The target was a putative pterin-4-alpha-carbinolamine dehydratase from Piscirickettsiaceae.

Target sequence: MTTEIALKDQSCETIEKGSKAMIIPRIESYLSQMPGWDVPLDYQTLTKTFSFKNYHQTVAFVNAITWVAHKEDHHPEICFGYNECKVILTTHSIKGISQNDFIMAAKIDALLD

Starting antibody Fv, numbered sequentially along each chain: VH: QVQLVQSGAEVKKPGSSVKVSCKASGGTDNSQAYSWVRQAPGQGLEWMGWILGNTDETNYAQKFQGRVIITADESSNTAYMELNSLKSEDTAVYYCAKVHTVFVYRGGHFDYIDGWIWGQGTMVTVSS VL: DIVLTQTPLSLPVSLGDQASISCRSSQSPRHSSGRSYLHWYLQKPGQSPKLLIYKASNRESGVPDRFSGSGSGTDFTLKISRVEAEDLGVYFCSQQYSYKPITFGAGTKLELK

Predicted starting complex, target first:
């Protein structure tokens, strides 16, 4: 029996050399808890598009993401336009998804709470 | 553009094995997801199995369990399919396919395109 | 295992006709997270299959707009508004549901009357 810390309250950790990417059953378990996040067929990236009223809200959200990414030392690819922001998370050293990607996804979602 | 180049045609005797290679080249695609599909002459497509090269997770179609081994070498961007205990009904074109994902911005909306890119196929003929 | 049933298996047409091909899945290809991986391919004689429609309704780059896909749940349709000679061949639907086996329909041969 364990008390689990919510993803948004966890911290990203250094990925050790030789680590494997997260396996499919675990990815699917996390996705079931994270509405709007999606994983392409190769299970290597975690992505979500966020929509806003205007450009100012969109850019403010991008800036908030960059602050979280800096603090966690784990950086998404961010694409944005007038009223949409796409976030793409992956762990390049393992060419796949890690716990850190889900931690970041949860923290990014929490920016809108 | 990512391209998949497969090893050349093979003629095999019943009871032997064949190992087909599939090398991905071109583009910046880091996908490690490969499927193997075969097509006997005049027949439809038959999925054999897949591998995620980044986790080594594999899944094989029940028909091929125990006879097929799918592997991937991440460093060379090459997937392999080995089929053992060959029979005449294994005569087919063997295709590899690789996931190709492209993130796009269309009509003011972000999206992604997700699908399989296919190799040219490898003819394997099993005859005595 | 998911079974894909295509109808018709043979579709004779005249050039310029509309064509409609059905694919029925034994269970929904959507995952609980809302993902769907139903695709349509065209295979011309002596060639490998080529992707036409991904995720039920999206045209691949370079595919003419006379091709359209629709459907959800278990019933999917590929339509060709005006058949051209280059459209002749065998059409396959395929389905991948997360980490389950990929399946293919038996194919529909689009051929001249």
């Amino acid at each position: 029996m364990t008390t689990e810390i919510a993803l948004k309250d966890q911290s990203c950790e250094t990925i050790e050399k030789g680590s494997k990417a997260m396996i499919i059953p675990r990815i699917e378990s996390y996705l079931s808890q994270m509405p709007g996040w999606d994983v392409p067929l190769d299970y290597q990236t975690l992505t979500k598009t966020f929509s806003f009223k205007n450009y100012h809200q969109t850019v403010a959200f991008v800036n908030a993401i960059t602050w979280v990414a800096h603090k966690e030392d784990h950086h998404p690819e961010i694409c944005f336009g007038y009223n949409e922001c796409k976030v793409i998370l992956t762990t390049h050293s393992i060419k796949g998804i890690s716990q850190n990607d889900f931690i970041m996804a949860a923290k990014i979602d929490a920016l809108l709470d | 553009q990512v391209q998949l180049v497969q090893s050349g045609a093979e003629v095999k005797k019943p009871g032997s094995s064949v190992k087909v290679s599939c090398k991905a080249s071109g583009g910046t695609d880091n996908s490690q997801a490969y499927s193997w599909v075969r097509q006997a002459p005049g027949q439809g497509l038959e999925w054999m199995g897949w591998i995620l090269g980044n986790t080594d997770e594999t899944n094989y179609a029940q028909k091929f369990q125990g006879r097929v081994i799918i592997t991937a070498d991440e460093s060379s961007n090459t997937a392999y399919m080995e089929l053992n205990s060959l029979k005449s009904e294994d005569t087919a074109v063997y295709y590899c396919a690789k996931v190709h994902t492209v993130f796009v911005y269309r009509g003011g909306h972000f999206d992604y395109i997700d699908g399989w890119i296919w190799g040219q196929g490898t003819m394997v003929t099993v005859s005595s | 295992d998911i079974v894909l049933t295509q109808t018709p298996l043979s579709l004779p047409v005249s050039l310029g006709d509309q064509a409609s091909i059905s694919c029925r899945s034994s269970q929904s290809p959507r995952h609980s997270s809302g993902r769907s991986y139903l695709h349509w391919y065209l295979q011309k004689p002596g060639q490998s299959p080529k992707l036409l429609i991904y995720k039920a309704s999206n045209r691949e780059s370079g595919v003419p707009d006379r091709f359209s896909g629709s459907g959800s749940g278990t019933d999917f349709t590929l339509k060709i508004s005006r058949v051209e000679a280059e459209d002749l061949g065998v059409y396959f639907c395929s389905q991948q549901y997360s980490y389950k086996p990929i399946t293919f329909g038996a194919g529909t041969k689009l051929e001249l009357k």

However plausible they may seem, all structures and binding effects described here were computed rather than measured.

## Design 1: heavy-chain 52, light-chain 98

Heavy-chain L52→N replaced a leucine lying against target I24 and Y43, and light-chain S98→W removed a hydrogen-bond partner of target E28. This binder was predicted to be a weaker hit than the incumbent, the starting Fv. W98 reached I24 and Y43, but N52 only grazed them, and light-chain R35 lost its salt bridge to target E28. A polar amide probably suited this hydrophobic patch poorly, though either substitution could have been responsible.

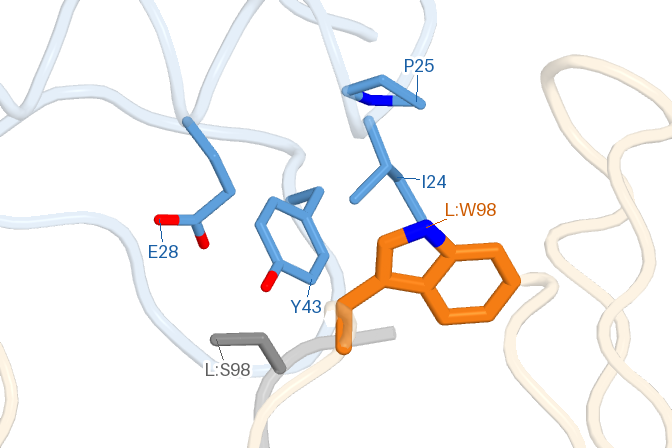
Light-chain S98→W near target I24, P25, E28 and Y43, with the old side chain gray, the new one orange and target residues blue. The close-ups each come from a single predicted structure, whose polar contacts are dashed; a bond that most other predictions lack is treated as absent in the text.

## Design 2: heavy-chain 30 and 103

Heavy-chain N30→D and F103→W came together. N30 had a backbone hydrogen bond to target Q44, while F103 rested on the target's strand residues T47, K86 and I88. Swapping in the pair left a stronger predicted binder, which became the incumbent. D30 kept the backbone bond, and W103 added target P40, suggesting that the broader indole covered more of this surface.

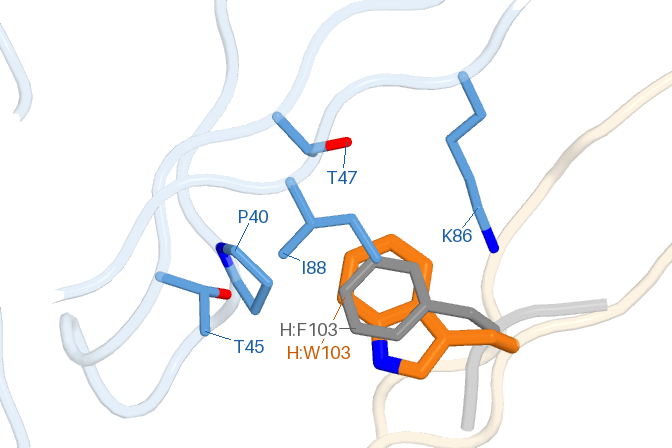
Heavy-chain F103→W beside target P40, T47, K86 and I88.

## Design 3: heavy-chain 103

Heavy-chain W103→F reverted the residue touching target P40, T47, K86 and I88, leaving D30 in place. The change decreased predicted affinity. Phenylalanine no longer reached P40. This isolated a benefit of tryptophan, probably its larger face, and W103 was retained.

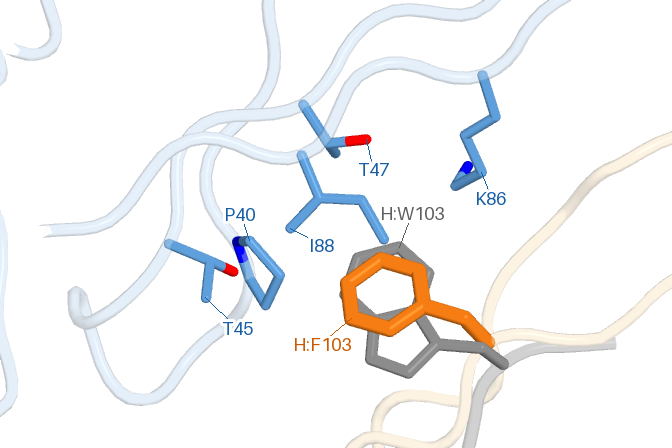
Heavy-chain W103→F beside target P40, T47, K86 and I88.

## Design 4: heavy-chain 57 and 114

Heavy-chain E57→Q altered a residue that contacted target I23 and I24 and hydrogen-bonded to the I24 backbone. Heavy-chain D114→R altered one that contacted target P40 and L41 and bonded to the L41 backbone. With both in place, the binder was predicted to underperform the incumbent by a wide margin. Q57 preserved its contacts, whereas R114 kept only P40, and heavy-chain F110 lost its backbone bond to target E84. The long, positive arginine was the likelier cause, although it was not tested alone.

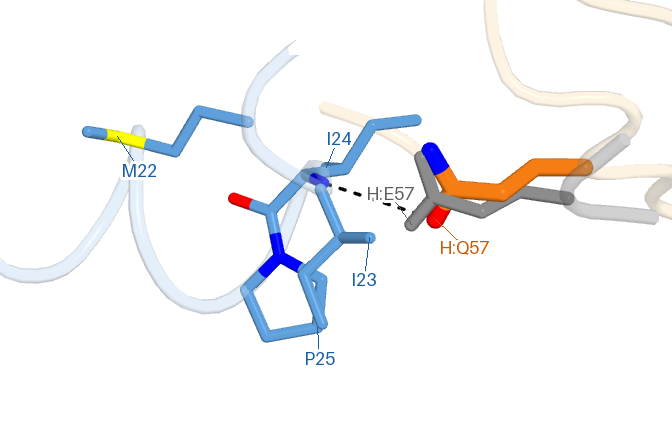
Heavy-chain E57→Q beside target M22, I23, I24 and P25.

## Design 5: heavy-chain 101 and 112

Heavy-chain T101→Y was combined with Y112→S. Both original residues touched target P40, and Y112 also contacted target T47 and hydrogen-bonded to D38. The result was modelled as a hit comparable to the incumbent, which was kept. Y101 remained on P40, but S112 made no lasting contact. New interactions, including a bond from light-chain H31 to target D38, may have compensated.

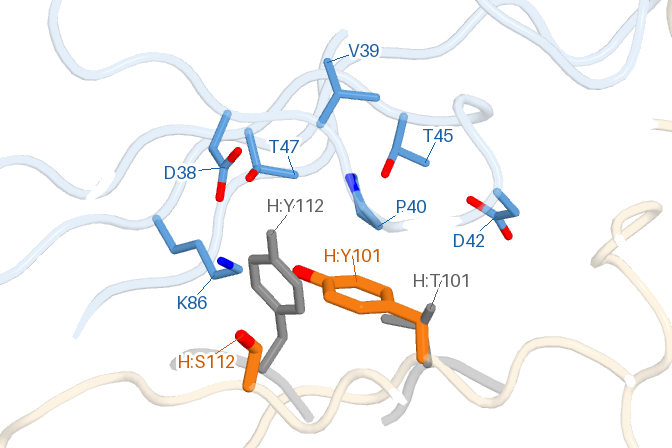
Heavy-chain T101→Y and Y112→S near target D38, P40 and T47.

## Design 6: heavy-chain 99

Heavy-chain V99→Y enlarged a side chain lying on target L41 and D42. Swapping it in left an about equally good predicted binder, and it was not adopted. Y99 added target P40 and a hydrogen bond to the L41 backbone, but heavy-chain D114 lost those same interactions and T101 lost P40. The tyrosine seemed merely to take over its neighbours' roles.

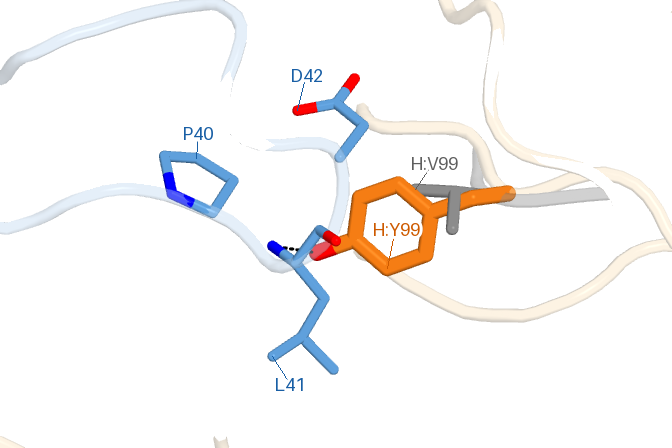
Heavy-chain V99→Y beside target P40, L41 and D42.

## Design 7: heavy-chain 57 and 110

Heavy-chain E57→V removed the glutamate at target I23 and I24. Heavy-chain F110→I removed a ring that touched target T49, C79, F80, E84 and K86, from a residue whose backbone bonded to E84. Together they sharply decreased predicted affinity. The complex could not be modelled reliably, so new contacts were unknown. Short, branched side chains may have been unable to replace either a hydrogen-bonding group or a flat ring.

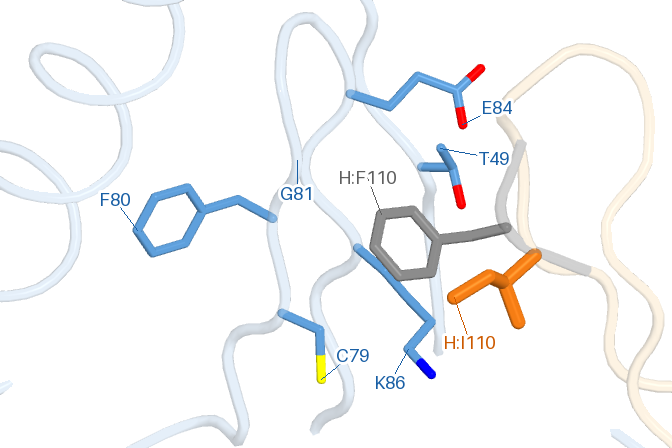
Heavy-chain F110→I, laid onto the earlier design's pose, near target T49, C79, F80, E84 and K86.

## Design 8: heavy-chain 109 and 110

Heavy-chain H109→K and F110→E changed adjacent residues that both hydrogen-bonded to target E84, with F110 also covering the patch around target C79 and F80. With these in place, the binder appeared in the prediction to fall far below the incumbent. K109 scarcely reached E84 despite its complementary charge, and E110 contacted only target K86. Charged groups were probably poor replacements for fitted rings, particularly with a carboxylate placed near E84.

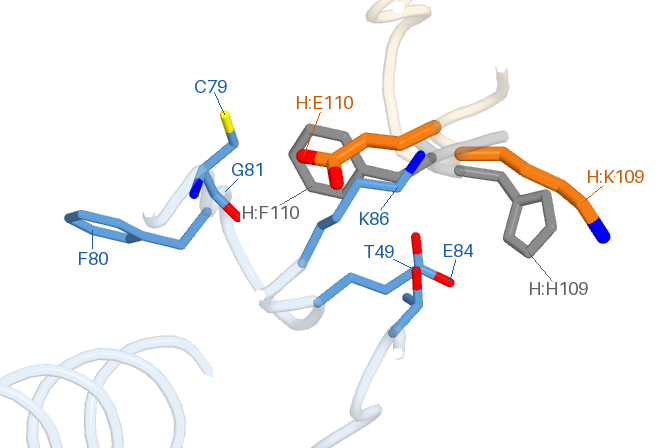
Heavy-chain H109→K and F110→E near target C79, F80, E84 and K86.

## Design 9: heavy-chain 112

Heavy-chain Y112→P replaced the tyrosine spanning target D38, P40 and T47. This binder was a much weaker predicted hit than the incumbent. P112 had no persistent contact, heavy-chain W103 lost target I88, and hydrogen bonds to target D42 and Q44 disappeared. Because serine had been tolerated here, albeit alongside Y101, proline probably did additional harm by constraining the CDR-H3 backbone.

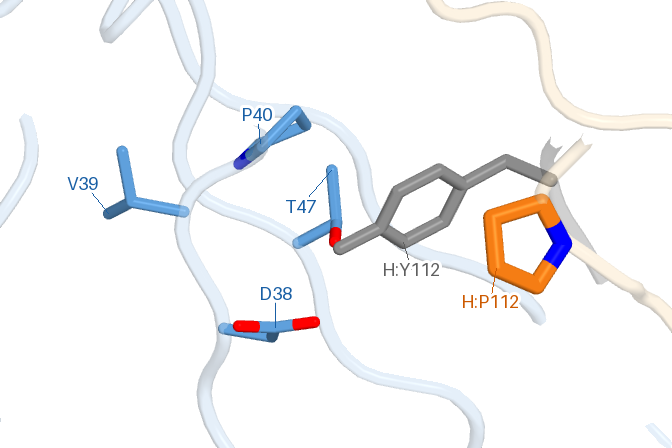
Heavy-chain Y112→P near target D38, V39, P40 and T47.

## Design 10: heavy-chain 57 and 116

Heavy-chain E57→Y changed the partner of target I23 and I24, while heavy-chain W116→V changed a residue that only brushed target L41. Swapping in both left a weaker predicted binder. Y57 lay on target I24 and P25 without the bond to the I24 backbone, and V116 made no stable contact. Heavy-chain T101 gained bonds to target D42, while residues 30 to 32 lost theirs to D42 and Q44. The missing I24 bond may have mattered, as may the loss of tryptophan's support within the antibody.

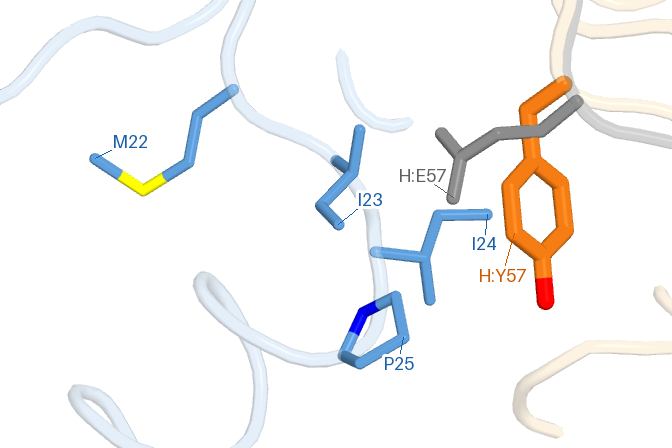
Heavy-chain E57→Y beside target I23, I24 and P25.

## Design 11: heavy-chain 33

Heavy-chain A33→L extended a small CDR-H1 side chain that touched target D42. The change increased predicted affinity, and this design became the incumbent. L33 reached target L41 as well as D42. Hydrogen bonding shifted from heavy-chain residues 30 to 32 toward T101, just as in the previous, weaker design, so added hydrophobic contact with L41 was the more convincing explanation.

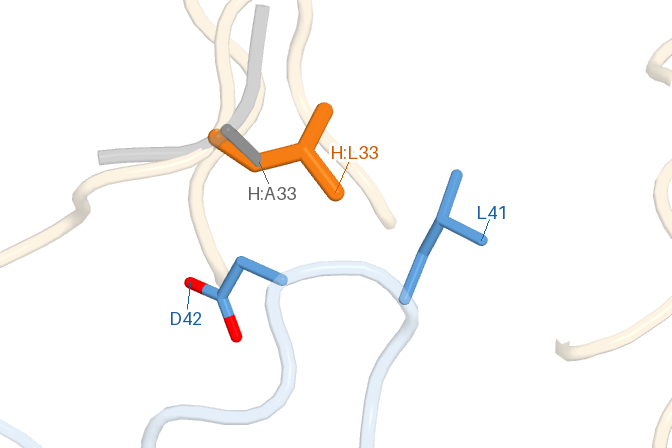
Heavy-chain A33→L beside target L41 and D42.

## Design 12: heavy-chain 52

Heavy-chain L52→V shortened the side chain resting on target I24 and Y43. With it in place, the binder was predicted to underperform the incumbent severely. V52 made only marginal contact with I24, and heavy-chain L33 and T101 each lost an interaction with target D42. Taken with the earlier asparagine, this suggested that the site needed leucine's reach as well as its nonpolar character.

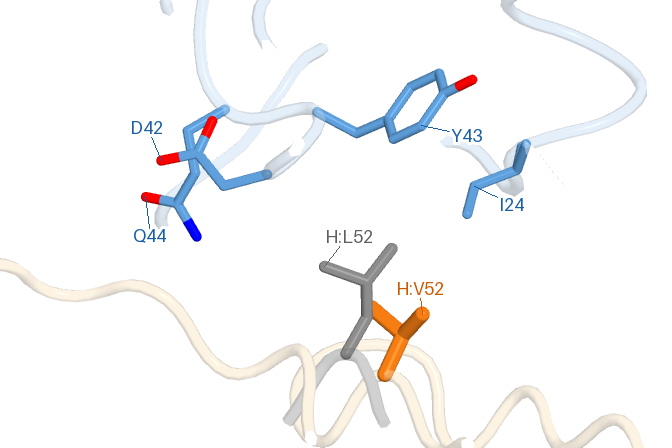
Heavy-chain L52→V near target I24, D42, Y43 and Q44.

## Design 13: heavy-chain 32 and 53

Heavy-chain Q32→N was paired with G53→A. Q32 only skimmed target Q44 and K95, and G53 had no consistent target contact. This binder was a stronger predicted hit and replaced the incumbent. N32 lay against Q44 and hydrogen-bonded to both Q44 and the K95 backbone, although heavy-chain E74 lost its salt bridge to K95. The shorter amide seemed better positioned, but A53, still clear of the target, might also have helped by stiffening CDR-H2.

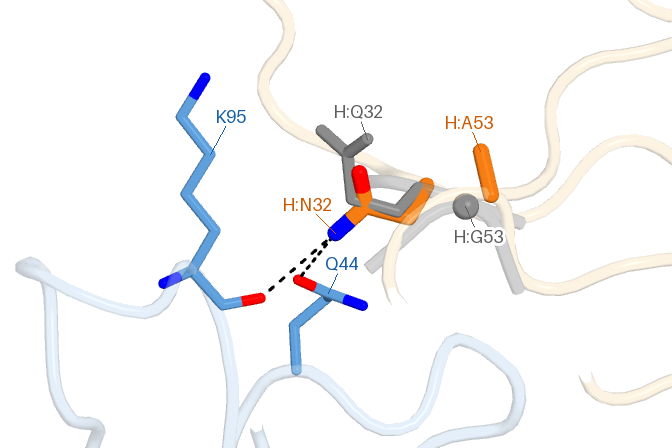
Heavy-chain Q32→N and G53→A near target Q44 and K95.

## Design 14: heavy-chain 31 and 99

Heavy-chain S31→H and V99→Y replaced residues that respectively grazed target D42 and rested on target L41. Swapping them in left a weaker predicted binder. H31 found no steady partner. Y99 again engaged target P40, L41 and D42, but heavy-chain T101 lost P40 and N32 lost its bond to target K95. Since Y99 had been neutral before, either the histidine or crowding in the altered background may have been at fault.

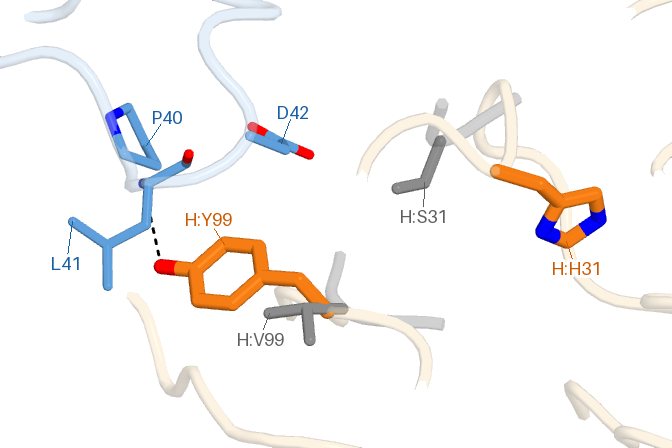
Heavy-chain S31→H and V99→Y near target P40, L41 and D42.

## Design 15: light-chain 97

Light-chain Y97→F removed the hydroxyl from a residue in slight contact with target L41. The change did not appreciably alter predicted affinity, and the incumbent stood. F97 made no sustained contact, and heavy-chain W50 lost target Y43. The hydroxyl apparently contributed little at this peripheral position.

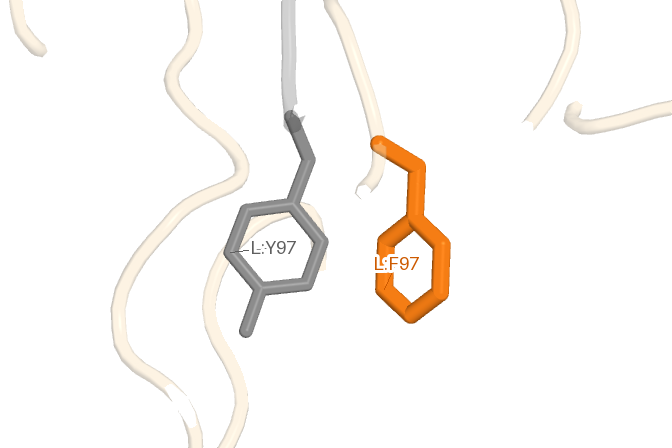
Light-chain Y97→F, with no target residue close enough to be drawn.

## Design 16: heavy-chain 50 and 110

Heavy-chain W50→I removed an indole from target I24 and Y43, and heavy-chain F110→Y added a hydroxyl to the ring on target T49, C79, F80, E84 and K86. With both in place, the binder was predicted to trail the incumbent badly. I50 lost touch with the target. Y110 shifted onto target C79, K86 and I88, its backbone bond moving from E84 to K86. Two aromatic anchors had probably been disturbed at once, and their effects could not be separated.

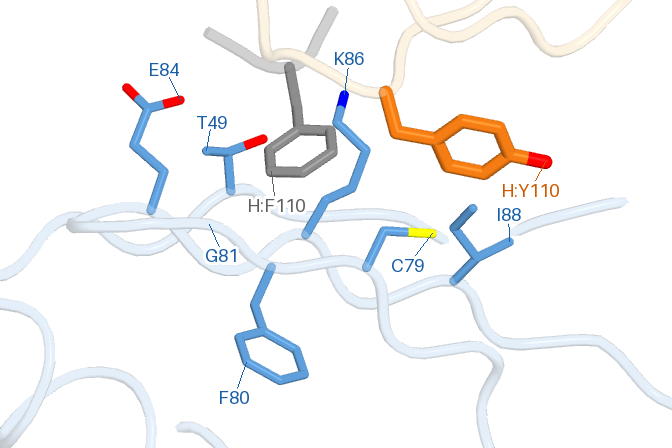
Heavy-chain F110→Y near target T49, C79, F80, E84, K86 and I88.

## The resulting design

Design 13 was the best overall, with a confidently modelled interface and far stronger predicted binding than the starting Fv. It carried heavy-chain N30→D, Q32→N, A33→L, G53→A and F103→W.

Final sequence: VH: QVQLVQSGAEVKKPGSSVKVSCKASGGTDDSNLYSWVRQAPGQGLEWMGWILANTDETNYAQKFQGRVIITADESSNTAYMELNSLKSEDTAVYYCAKVHTVWVYRGGHFDYIDGWIWGQGTMVTVSS VL: DIVLTQTPLSLPVSLGDQASISCRSSQSPRHSSGRSYLHWYLQKPGQSPKLLIYKASNRESGVPDRFSGSGSGTDFTLKISRVEAEDLGVYFCSQQYSYKPITFGAGTKLELK

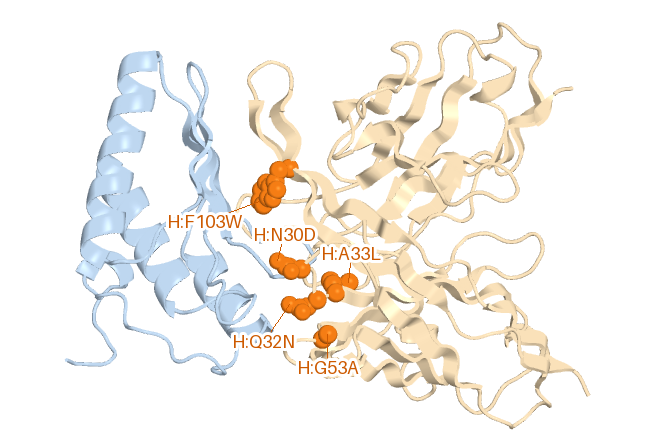
The final complex, with the target pale blue, the binder pale orange and side chains that differ from the start shown as orange spheres.

The predictions favored well-fitted nonpolar side chains at several target patches. Single substitutions supported heavy-chain L33 against target L41, L52 against I24 and Y43, and W103 across T47, K86 and I88. Paired substitutions suggested keeping heavy-chain W50 at target I24 and Y43, and F110 at C79 and F80.

Around these anchors, the favored design placed hydrogen-bonding groups: heavy-chain N32 at target Q44 and K95, E57 at the I24 backbone, T101 at D42, H109 at E84 and D114 at the L41 backbone. The predictions argued against shortening heavy-chain 52 or putting proline at 112 and, less directly, against charge at 109 and 110 or arginine at 114. Extra bulk at heavy-chain 99, which displaced existing contacts, brought no predicted gain.